Mutating an antibody Fv against a putative transcriptional regulator

Target, a putative transcriptional regulator (possibly one domain of it): MNKKYNLFPKLIECRELLGYTQSDMADIAGVSPETYKKHERGLFDFRLTEMLAIQENVNDELQTNLTLDELFRIEKIV

Starting binder, with VH and VL each numbered sequentially: VH: EVQLVESGGGLVQPGGSLRLSCAASGFTFLLYIMHWVRQAPGKGLEWVGWILASSGKTDYADSVKGRFTISADTSKNTAYLQMNSLRAEDTAVYYCARGWGRWRYWGQGTLVTVSS VL: DIQMTQSPSSLSASVGDRVTITCRASQDISKRLAWYQQKPGKAPKLLIYSASYLQSGVPSRFSGSGSGTDFTLTISSLQPEDFATYYCQQSKSKLRTFGQGTKVEIK

Folding the sequences together gives this model.
């Protein structure tokens, strides 16, 4: 496990705030649940269309204006 | 302004087919999930199915699976409900709606009557 | 499928009354519940999302509560424009389901 990076903290925060499973997010993104799980773990990159769909739907559901940068940020821990 | 407008309702005989349209405007259609919901006269709301236009991913209620097909034309910002093998119990007002857990926007509905 | 059961099926009330409508899910749906108001000949209108969040433009006399399987919509002081049918809807499953509806009528 690479402890140098916190992968997608804002995306995961938003998903948890909405009470969505990774399977819900997969439906929103138009991918399989297994693909979405791998995205959040950093094993496969999100495609741009998937990121845009996630952004639009999360902002609509939470009534926010998060940018792609904010939503898909990877943060260095140490 | 977000708008959804259903059309294509009418009278059809049992066993017949009909295609409904949900024309969308005021948002990026291909990125949103669109739902079809129906309401039989004097009855409650029944979810029919959904589509994500960007992927073509769909899902359906058991009551219509195998008879109804949801599709989208992103060049026209329009979702479609193709209804085949129609039955009297499919008589309803059909609505389209946008969203995942929070459906703020609905169309006005279009009436489908299945009768001899 | 997740079944949603509303209670009561109908009620009669006077302007100014406190009205409570309940919705029970057949399994845990967390807070994945919305409430809709529908008047005859009109599309449903969103009132509450995520069990307790008031949709913009909805009067503050409407409130929602609950989590898991038991949910409540409350109208603190019923107004003439509130006579309508109310539906709960779960979004925990991708196969969405509505309650059967609760008709609120003038006494």
């Amino acid at each position: 496990m690479n402890k140098k990076y916190n992968l997608f903290p804002k995306l995961i925060e938003c998903r948890e705030l909405l009470g969505y499973t990774q399977s819900d997010m997969a439906d929103i993104a138009g991918v399989s649940p297994e693909t979405y799980k791998k995205h959040e773990r950093g094993l496969f990159d999100f495609r741009l269309t998937e990121m845009l769909a996630i952004q639009e739907n999360v902002n609509d559901e939470l009534q926010t204006n998060l940018t792609l940068d904010e939503l898909f940020r990877i943060e260095k821990i140490v | 302004e977000v708008q959804l407008v259903e059309s294509g309702g009418g009278l059809v005989q049992p066993g017949g087919s009909l295609r409904l349209s949900c024309a969308a405007s005021g948002f990026t259609f291909l990125l949103y999930i669109m739902h079809w919901v129906r309401q039989a006269p004097g009855k409650g709301l029944e979810w029919v199915g959904w589509i994500l236009a960007s992927s073509g991913k769909t899902d359906y209620a058991d009551s219509v699976k195998g008879r109804f097909t949801i599709s989208a034309d992103t060049s026209k910002n329009t979702a479609y409900l193709q209804m085949n093998s129609l039955r009297a119990e499919d008589t309803a007002v059909y609505y389209c709606a946008r969203g995942w857990g929070r459906w703020r926007y609905w169309g006005q509905g279009t009436l489908v009557t299945v009768s001899s | 499928d997740i079944q949603m059961t509303q209670s009561p099926s109908s009620l009669s009330a006077s302007v100014g009354d406190r009205v409570t409508i309940t919705c029970r899910a057949s399994q845990d749906i967390s807070k994945r519940l919305a409430w809709y108001q529908q008047k005859p000949g009109k599309a449903p209108k969103l009132l509450i999302y995520s069990a307790s969040y008031l949709q913009s433009g909805v009067p503050s006399r409407f409130s929602g509560s609950g989590s898991g399987t038991d949910f409540t919509l409350t109208i603190s002081s019923l107004q003439p424009e509130d006579f309508a049918t109310y539906y709960c809807q779960q979004s925990k499953s991708k196969l969405r389901t509505f309650g059967q509806g609760t008709k609120v009528e003038i006494k």

All structures and outcomes here are computed predictions about the binding interface, not measurements.

1. Problem: VH Tyr32 hydrogen-bonds to target Glu56 and packs against Glu56 and Asp60. VL Arg32 meets target Tyr20, the Gly19 backbone and, through a salt bridge, Asp24. What does VH Y32R / VL R32N do? Solution: It brings a large predicted loss, so the starting design remains the parent. VH Arg32 pairs with both nearby acids, but VL Asn32 only grazes target Leu18 and Gly19. The new charge pairs may not repay the lost light-chain contacts, though either mutation could be responsible.

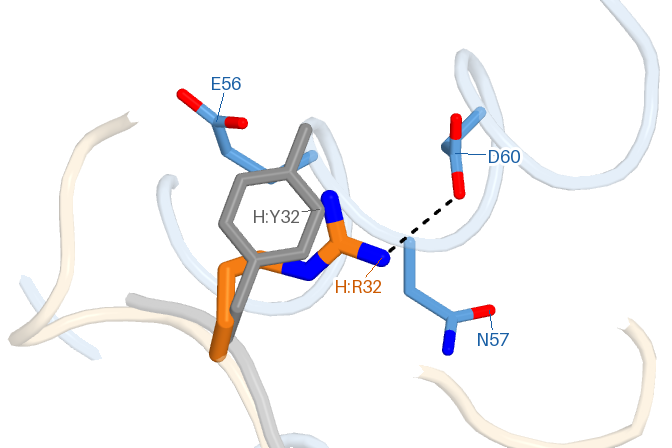
VH Y32R beside target Glu56, Asn57 and Asp60, with the old side chain gray, the new one orange and target residues blue. Only one of the repeated predictions is pictured each time, with dashes for its possible hydrogen bonds; only those that persist from model to model count as bonds in the text.

2. Problem: VH Trp100, in CDR-H3, lies against target Tyr20, Asp24, Asp27, Ile28 and Glu61. How does W100F fare? Solution: A gain is predicted, and this becomes the parent. Phe100 keeps the first four contacts, while VH Arg102 settles against target Glu61 and VH Arg104 takes over its salt bridge to Asp60. The smaller ring probably fills the site while letting the loop sit more comfortably.

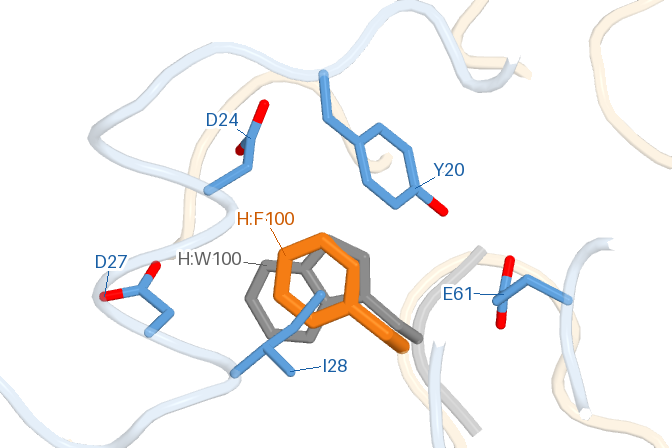
VH W100F with target Tyr20, Asp24, Asp27, Ile28 and Glu61.

3. Problem: VH Gly101 hydrogen-bonds through its backbone to target Glu61. What follows from G101Q? Solution: The prediction is essentially unchanged, and the parent stays. Gln101 keeps that bond and adds packing on target Tyr20. There seems to be room for a side chain, but little reward for this one.

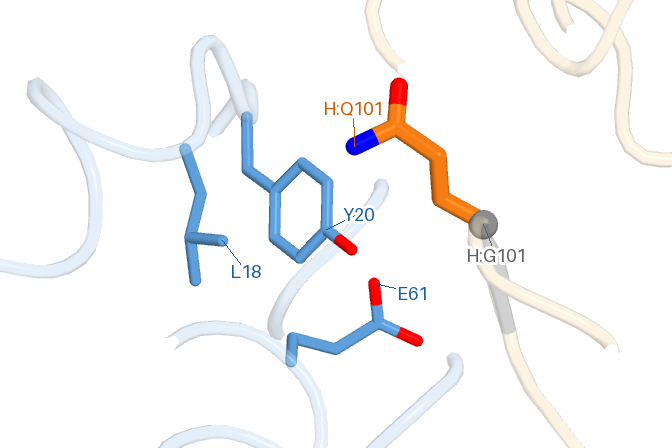
VH G101Q with target Leu18, Tyr20 and Glu61.

4. Problem: VH Tyr32 touches target Glu56, Asn57 and Asp60, while VL Arg32 and Lys94 form salt bridges to target Asp24 and Asp27, respectively. What comes of VH Y32R / VL R32T / VL K94R? Solution: The predicted loss is large, and the mutations are dropped. No reliable binding arrangement emerges, so contacts cannot explain it. As in step 1, VH Tyr32 and VL Arg32 are both replaced, suggesting that at least one matters.

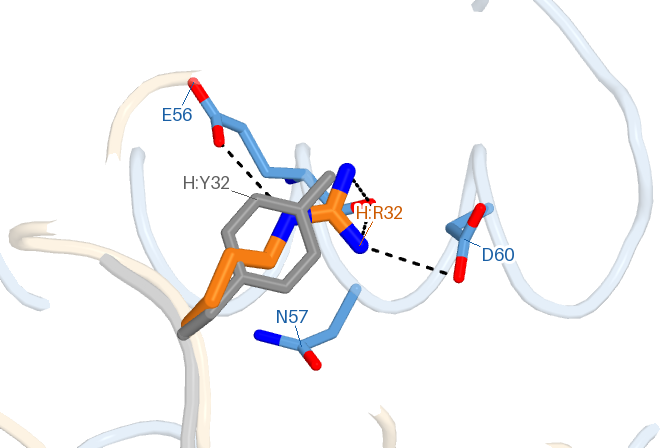
VH Y32R with target Glu56, Asn57 and Asp60.

5. Problem: VH Leu52, in CDR-H2, brushes target residues Asp27 to Gly30, and VH Arg98 pairs with target Asp60. How does L52D/R98K compare with the parent? Solution: It is rejected with a large predicted loss. Asp52 bonds to the target's Gly30 backbone and Lys98 retains the salt bridge, but VH Lys57 stops packing on Gly30. A carboxylate near target Asp27 may be repelled, or lysine may hold Asp60 less well than arginine.

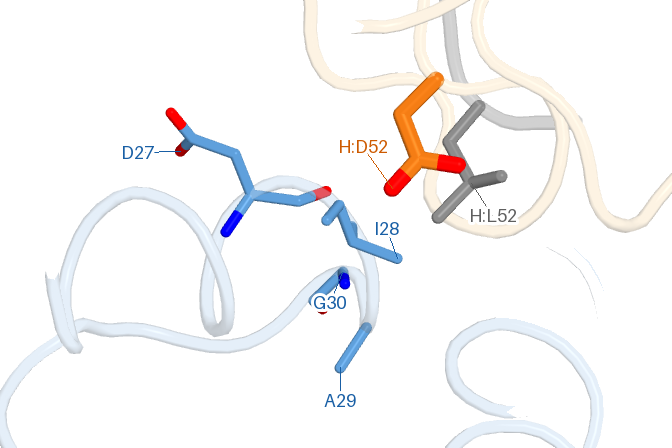
VH L52D with target Asp27, Ile28, Ala29 and Gly30.

6. Problem: VH Leu31 rests on target Leu52, Ala53 and Glu56, its backbone bonded to Asn57. VL Arg32 engages target Tyr20 and Asp24. What is expected of VH L31I / VL R32G? Solution: A large predicted loss leaves the parent in place. The binder shifts: VH Ile31 touches target Glu56 and Asn57 but misses the hydrophobic Leu52 and Ala53, VL Gly32 makes no lasting contact, and VH Tyr32 lets go of Glu56. Two separate footholds appear to weaken together.

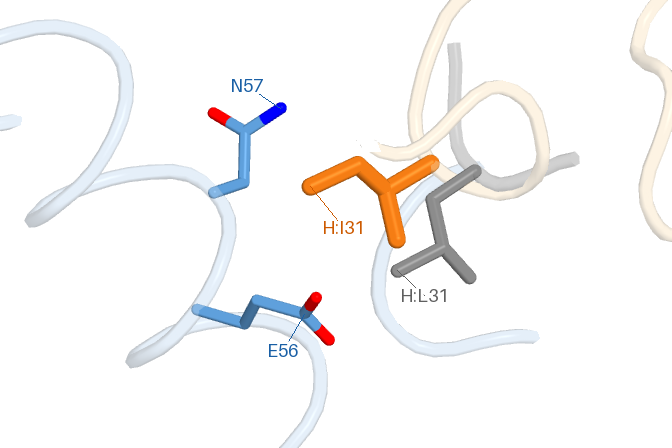
VH L31I with target Glu56 and Asn57, the two designs superimposed.

7. Problem: VH Leu31 covers target Leu52, Ala53 and Glu56, and VL Lys94 pairs with target Asp27. What happens with VH L31I / VL K94Y? Solution: Neither is kept, as the pair gives a large predicted loss. The binder cannot be placed with confidence. Tyrosine cannot supply a salt bridge, and isoleucine, branching close to the backbone, may fit poorly, but these explanations remain untested.

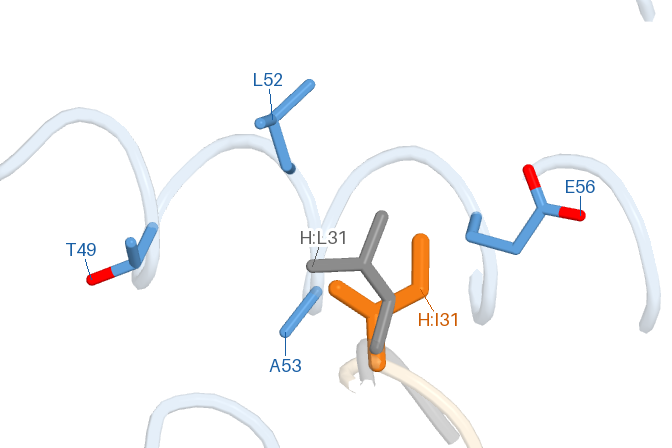
VH L31I with target Thr49, Leu52, Ala53 and Glu56.

8. Problem: VH Tyr32 hydrogen-bonds to target Glu56, VH Lys57 reaches target Asp27, Gly30 and Val31, and VH Phe100 packs on target Tyr20, Asp24, Asp27 and Ile28. How does Y32F/K57R/F100R perform? Solution: The result is a large predicted loss, and the parent stands. The complex is too uncertain to read contacts from. Plausible costs are the missing tyrosine hydroxyl and a charge placed against hydrophobic target Ile28.

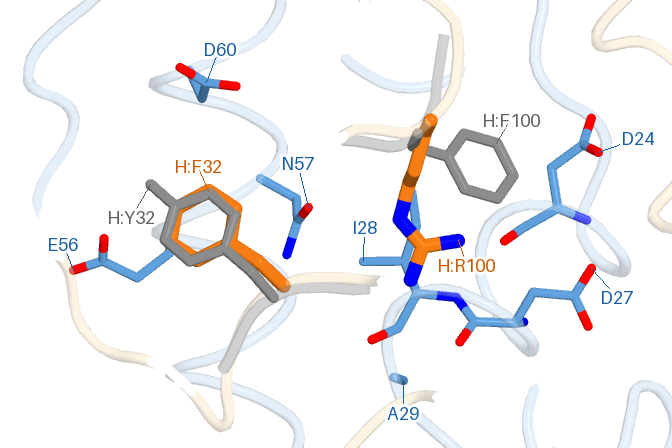
VH F100R/Y32F with target Asp24, Asp27, Ile28, Ala29, Glu56, Asn57 and Asp60, the two designs superimposed.

9. Problem: VH Leu52 skims target Asp27 to Gly30, VL Lys92 skims target Asp24, and VL Lys94 pairs with Asp27. Where does VH L52T / VL K92Y / VL K94R lead? Solution: It yields a predicted gain, and all three are carried forward. VH Thr52 bonds to the target's Asp27 backbone, VL Arg94 preserves the salt bridge, and VL Tyr92 has no steady partner. VH Ile33 also packs on target Ile28, and VH Gly101 bonds to Tyr20. A small, neutral hydrogen-bond donor plausibly suits position 52, although the credit cannot be divided.

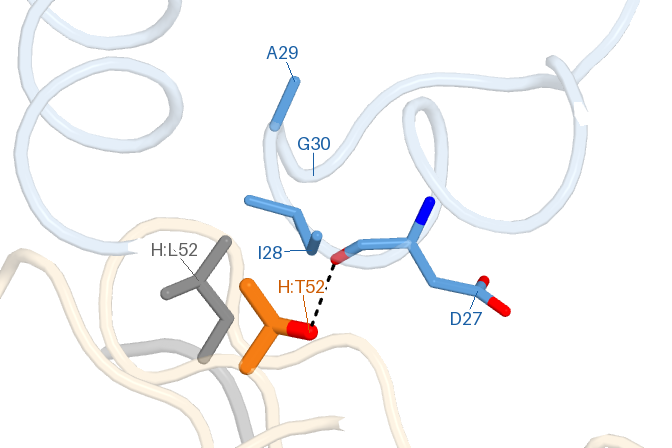
VH L52T with target Asp27, Ile28, Ala29 and Gly30.

10. Problem: VH Ile33 packs on target Ile28, while VH Lys57 pairs with target Asp27 and bonds to the Val31 backbone. What is the effect of I33Y/K57L? Solution: The design suffers a large predicted loss and is set aside. Tyr33 bonds to the backbone of target Asp27 and Ile28, but Leu57 has no stable contact, and VH Trp50 and Thr52 both lose Asp27. The ring may crowd its neighbours just as a salt bridge is removed.

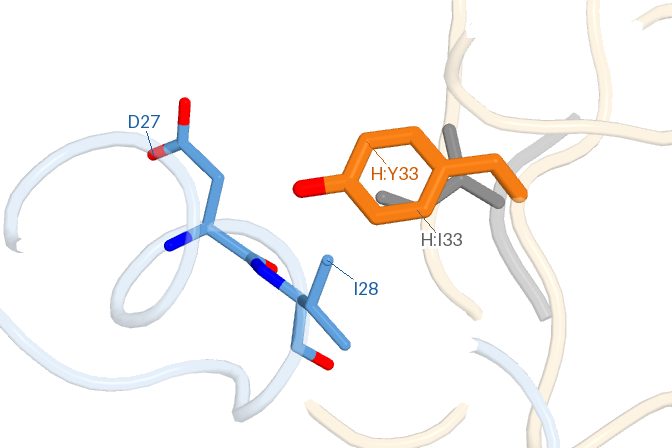
VH I33Y with target Asp27 and Ile28.

11. Problem: VH Arg102 packs on target Glu61, forms a salt bridge with it and bonds to its backbone. What does R102F change? Solution: Neither gain nor loss is predicted, so the parent is retained. Phe102 still packs on Glu61 and bonds to it through its own backbone. Packing and main-chain position seem to matter more here than charge.

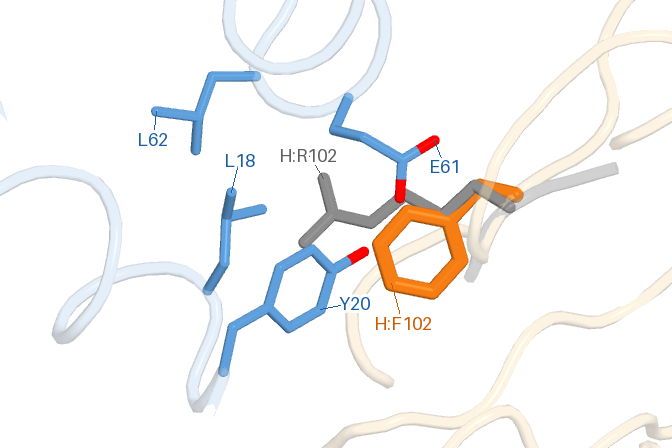
VH R102F with target Leu18, Tyr20, Glu61 and Leu62.

12. Problem: VH Leu31 sits on target Leu52, Ala53 and Glu56, VH Trp50 packs on target Asp27, and VH Ser54 lightly touches target Ala29 and Thr49. How does L31E/W50K/S54Y turn out? Solution: A large loss is predicted, and none is adopted. Without a dependable model of the complex, the cause is open. Glu31 would put negative charge by a hydrophobic patch and target Glu56, while Lys50 would give up a broad packing surface.

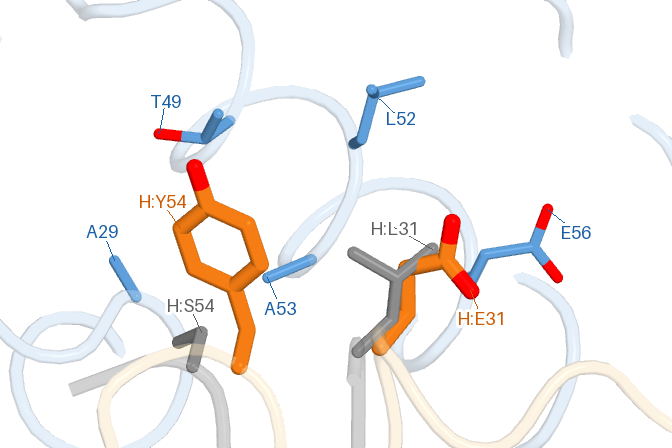
VH L31E/S54Y with target Ala29, Thr49, Leu52, Ala53 and Glu56.

13. Problem: VH Ile33 contacts target Ile28. What does I33F do on its own? Solution: It causes a large predicted loss, and isoleucine stays. Phe33 reaches target Asp27, Ile28 and Asn57, yet VH Thr52, Ser55 and Lys57 lose their contacts with the target's Asp27 backbone, Gly30 and Val31, respectively. As with tyrosine in step 10, a ring here seems to displace CDR-H2.

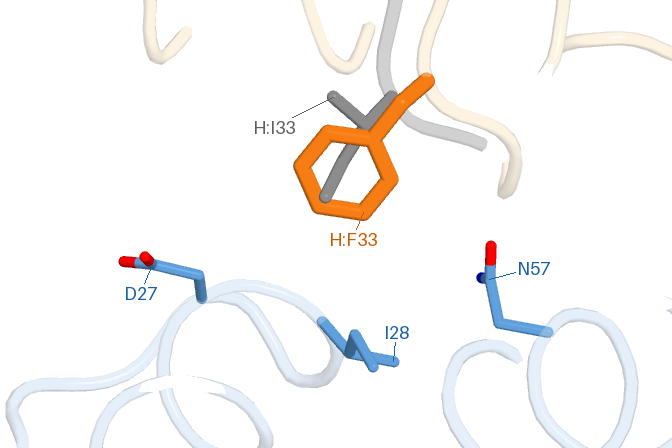
VH I33F with target Asp27, Ile28 and Asn57.

14. Problem: VH Phe100 packs on target Tyr20, Asp24, Asp27 and Ile28, with a backbone bond to Glu61. How does F100L compare? Solution: Phenylalanine is kept, because leucine brings a large predicted loss. Leu100 holds only Tyr20 and Ile28, and hydrogen bonds along CDR-H3 rearrange. Hydrophobicity alone appears insufficient, and a flat ring probably spans this site better.

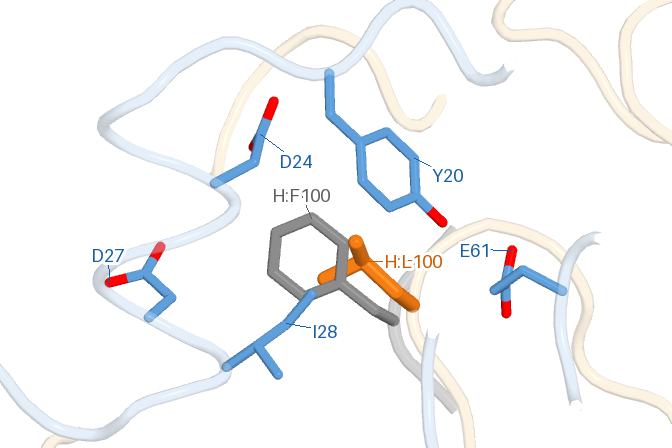
VH F100L with target Tyr20, Asp24, Asp27, Ile28 and Glu61.

15. Problem: VH Thr52 bonds to the target's Asp27 backbone, VH Phe100 occupies the site by target Tyr20 and Ile28, and VL Arg94 pairs with Asp27. What results from VH T52L / VH F100W / VL R94K? Solution: These reversions give a large predicted loss and are discarded. VH Trp100 and VL Lys94 keep the same partners, but VH Leu52 cannot make the hydrogen bond, and VH Gly101 and Arg104 each lose one. Only VL Tyr92 now differs from the start, so it seems unable to sustain the earlier gains alone.

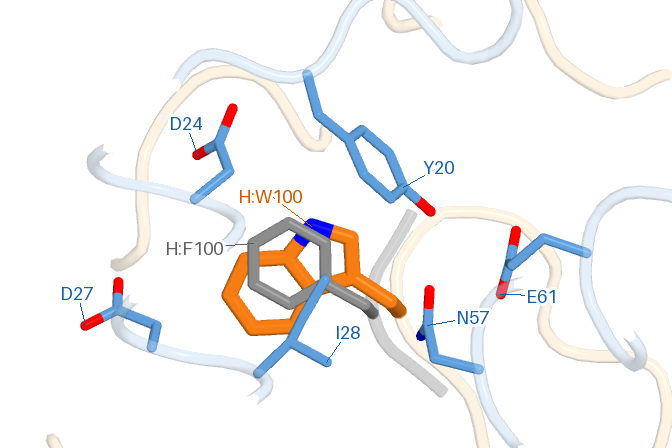
VH F100W with target Tyr20, Asp24, Asp27, Ile28, Asn57 and Glu61.

16. Problem: VH Ser54 makes only glancing contact with target Ala29 and Thr49. What does S54R bring? Solution: The outcome is a predicted loss, and the parent holds. Arg54 bonds to target Thr49 and the Ala29 backbone, and packs on Thr49 and Glu50. These added contacts do not explain the result, though confining a long, charged side chain may carry a cost.

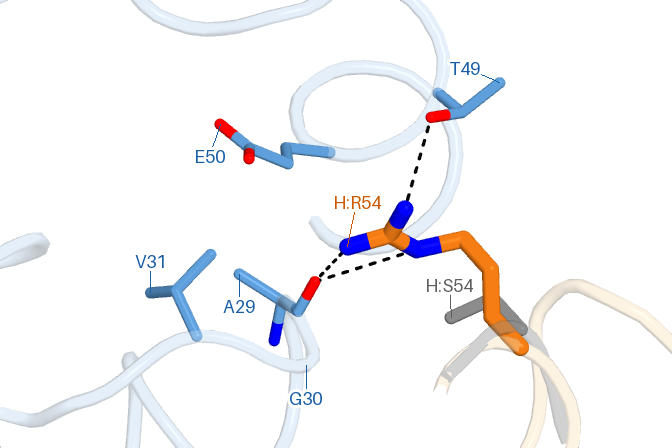
VH S54R with target Ala29, Gly30, Val31, Thr49 and Glu50.

17. Problem: VH Ser55 packs on target Gly30, and VH Arg104 holds target Asp60 by a salt bridge and a bond to its backbone. How does S55N/R104Y fare? Solution: The pair produces a predicted gain and is adopted. Asn55 adds a hydrogen bond to the Gly30 backbone. Tyr104 has no consistent contact, but VH Arg102 now engages Asp60. The amide may suit the exposed target backbone while another arginine covers the acid, though neither mutation was tried alone.

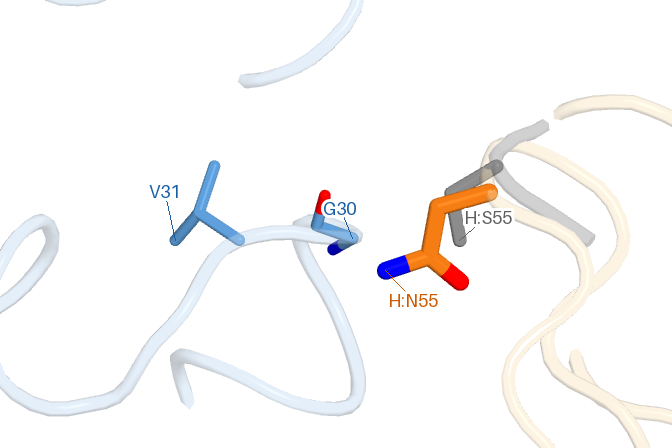
VH S55N with target Gly30 and Val31.

The best design comes from step 17 and shows a large predicted gain over the start, with a confidently modelled interface. It carries VH L52T/S55N/W100F/R104Y and VL K92Y/K94R.

Final sequence: VH: EVQLVESGGGLVQPGGSLRLSCAASGFTFLLYIMHWVRQAPGKGLEWVGWITASNGKTDYADSVKGRFTISADTSKNTAYLQMNSLRAEDTAVYYCARGFGRWYYWGQGTLVTVSS VL: DIQMTQSPSSLSASVGDRVTITCRASQDISKRLAWYQQKPGKAPKLLIYSASYLQSGVPSRFSGSGSGTDFTLTISSLQPEDFATYYCQQSYSRLRTFGQGTKVEIK

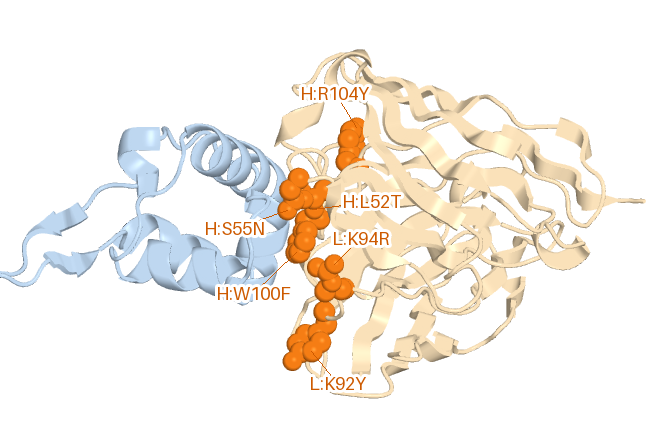
The whole final complex, with the target pale blue, the binder pale orange and side chains that differ from the start as orange spheres.

For this target, the predictions favor an aromatic ring of moderate size at VH 100, laid across target Tyr20, Asp24, Asp27 and Ile28. Phenylalanine does better there than tryptophan or leucine. They also favor isoleucine at VH 33 against target Ile28. The best design keeps VH Leu31 on the target's Leu52 and Ala53, VH Tyr32 on Glu56 and VH Trp50 on Asp27, although these were only changed in combinations.

Around that packing, the favored designs meet target acids with positive charge: VL Arg32 for Asp24, VH Lys57 and VL Arg94 for Asp27, and VH Arg98 for Asp60. Compact, neutral polar residues at VH 52 and 55 bond to the target backbone at Asp27 and Gly30. VH 101 and 102 grip target Glu61 through their backbones and each tolerated a different side chain.

The predictions argue against rings at VH 33, arginine at VH 54 and, less directly, acids at VH 31 or 52 or removal of the charges facing target Asp24 and Asp27. Extra contacts alone do not ensure a predicted gain, especially when they come at the expense of neighbouring ones.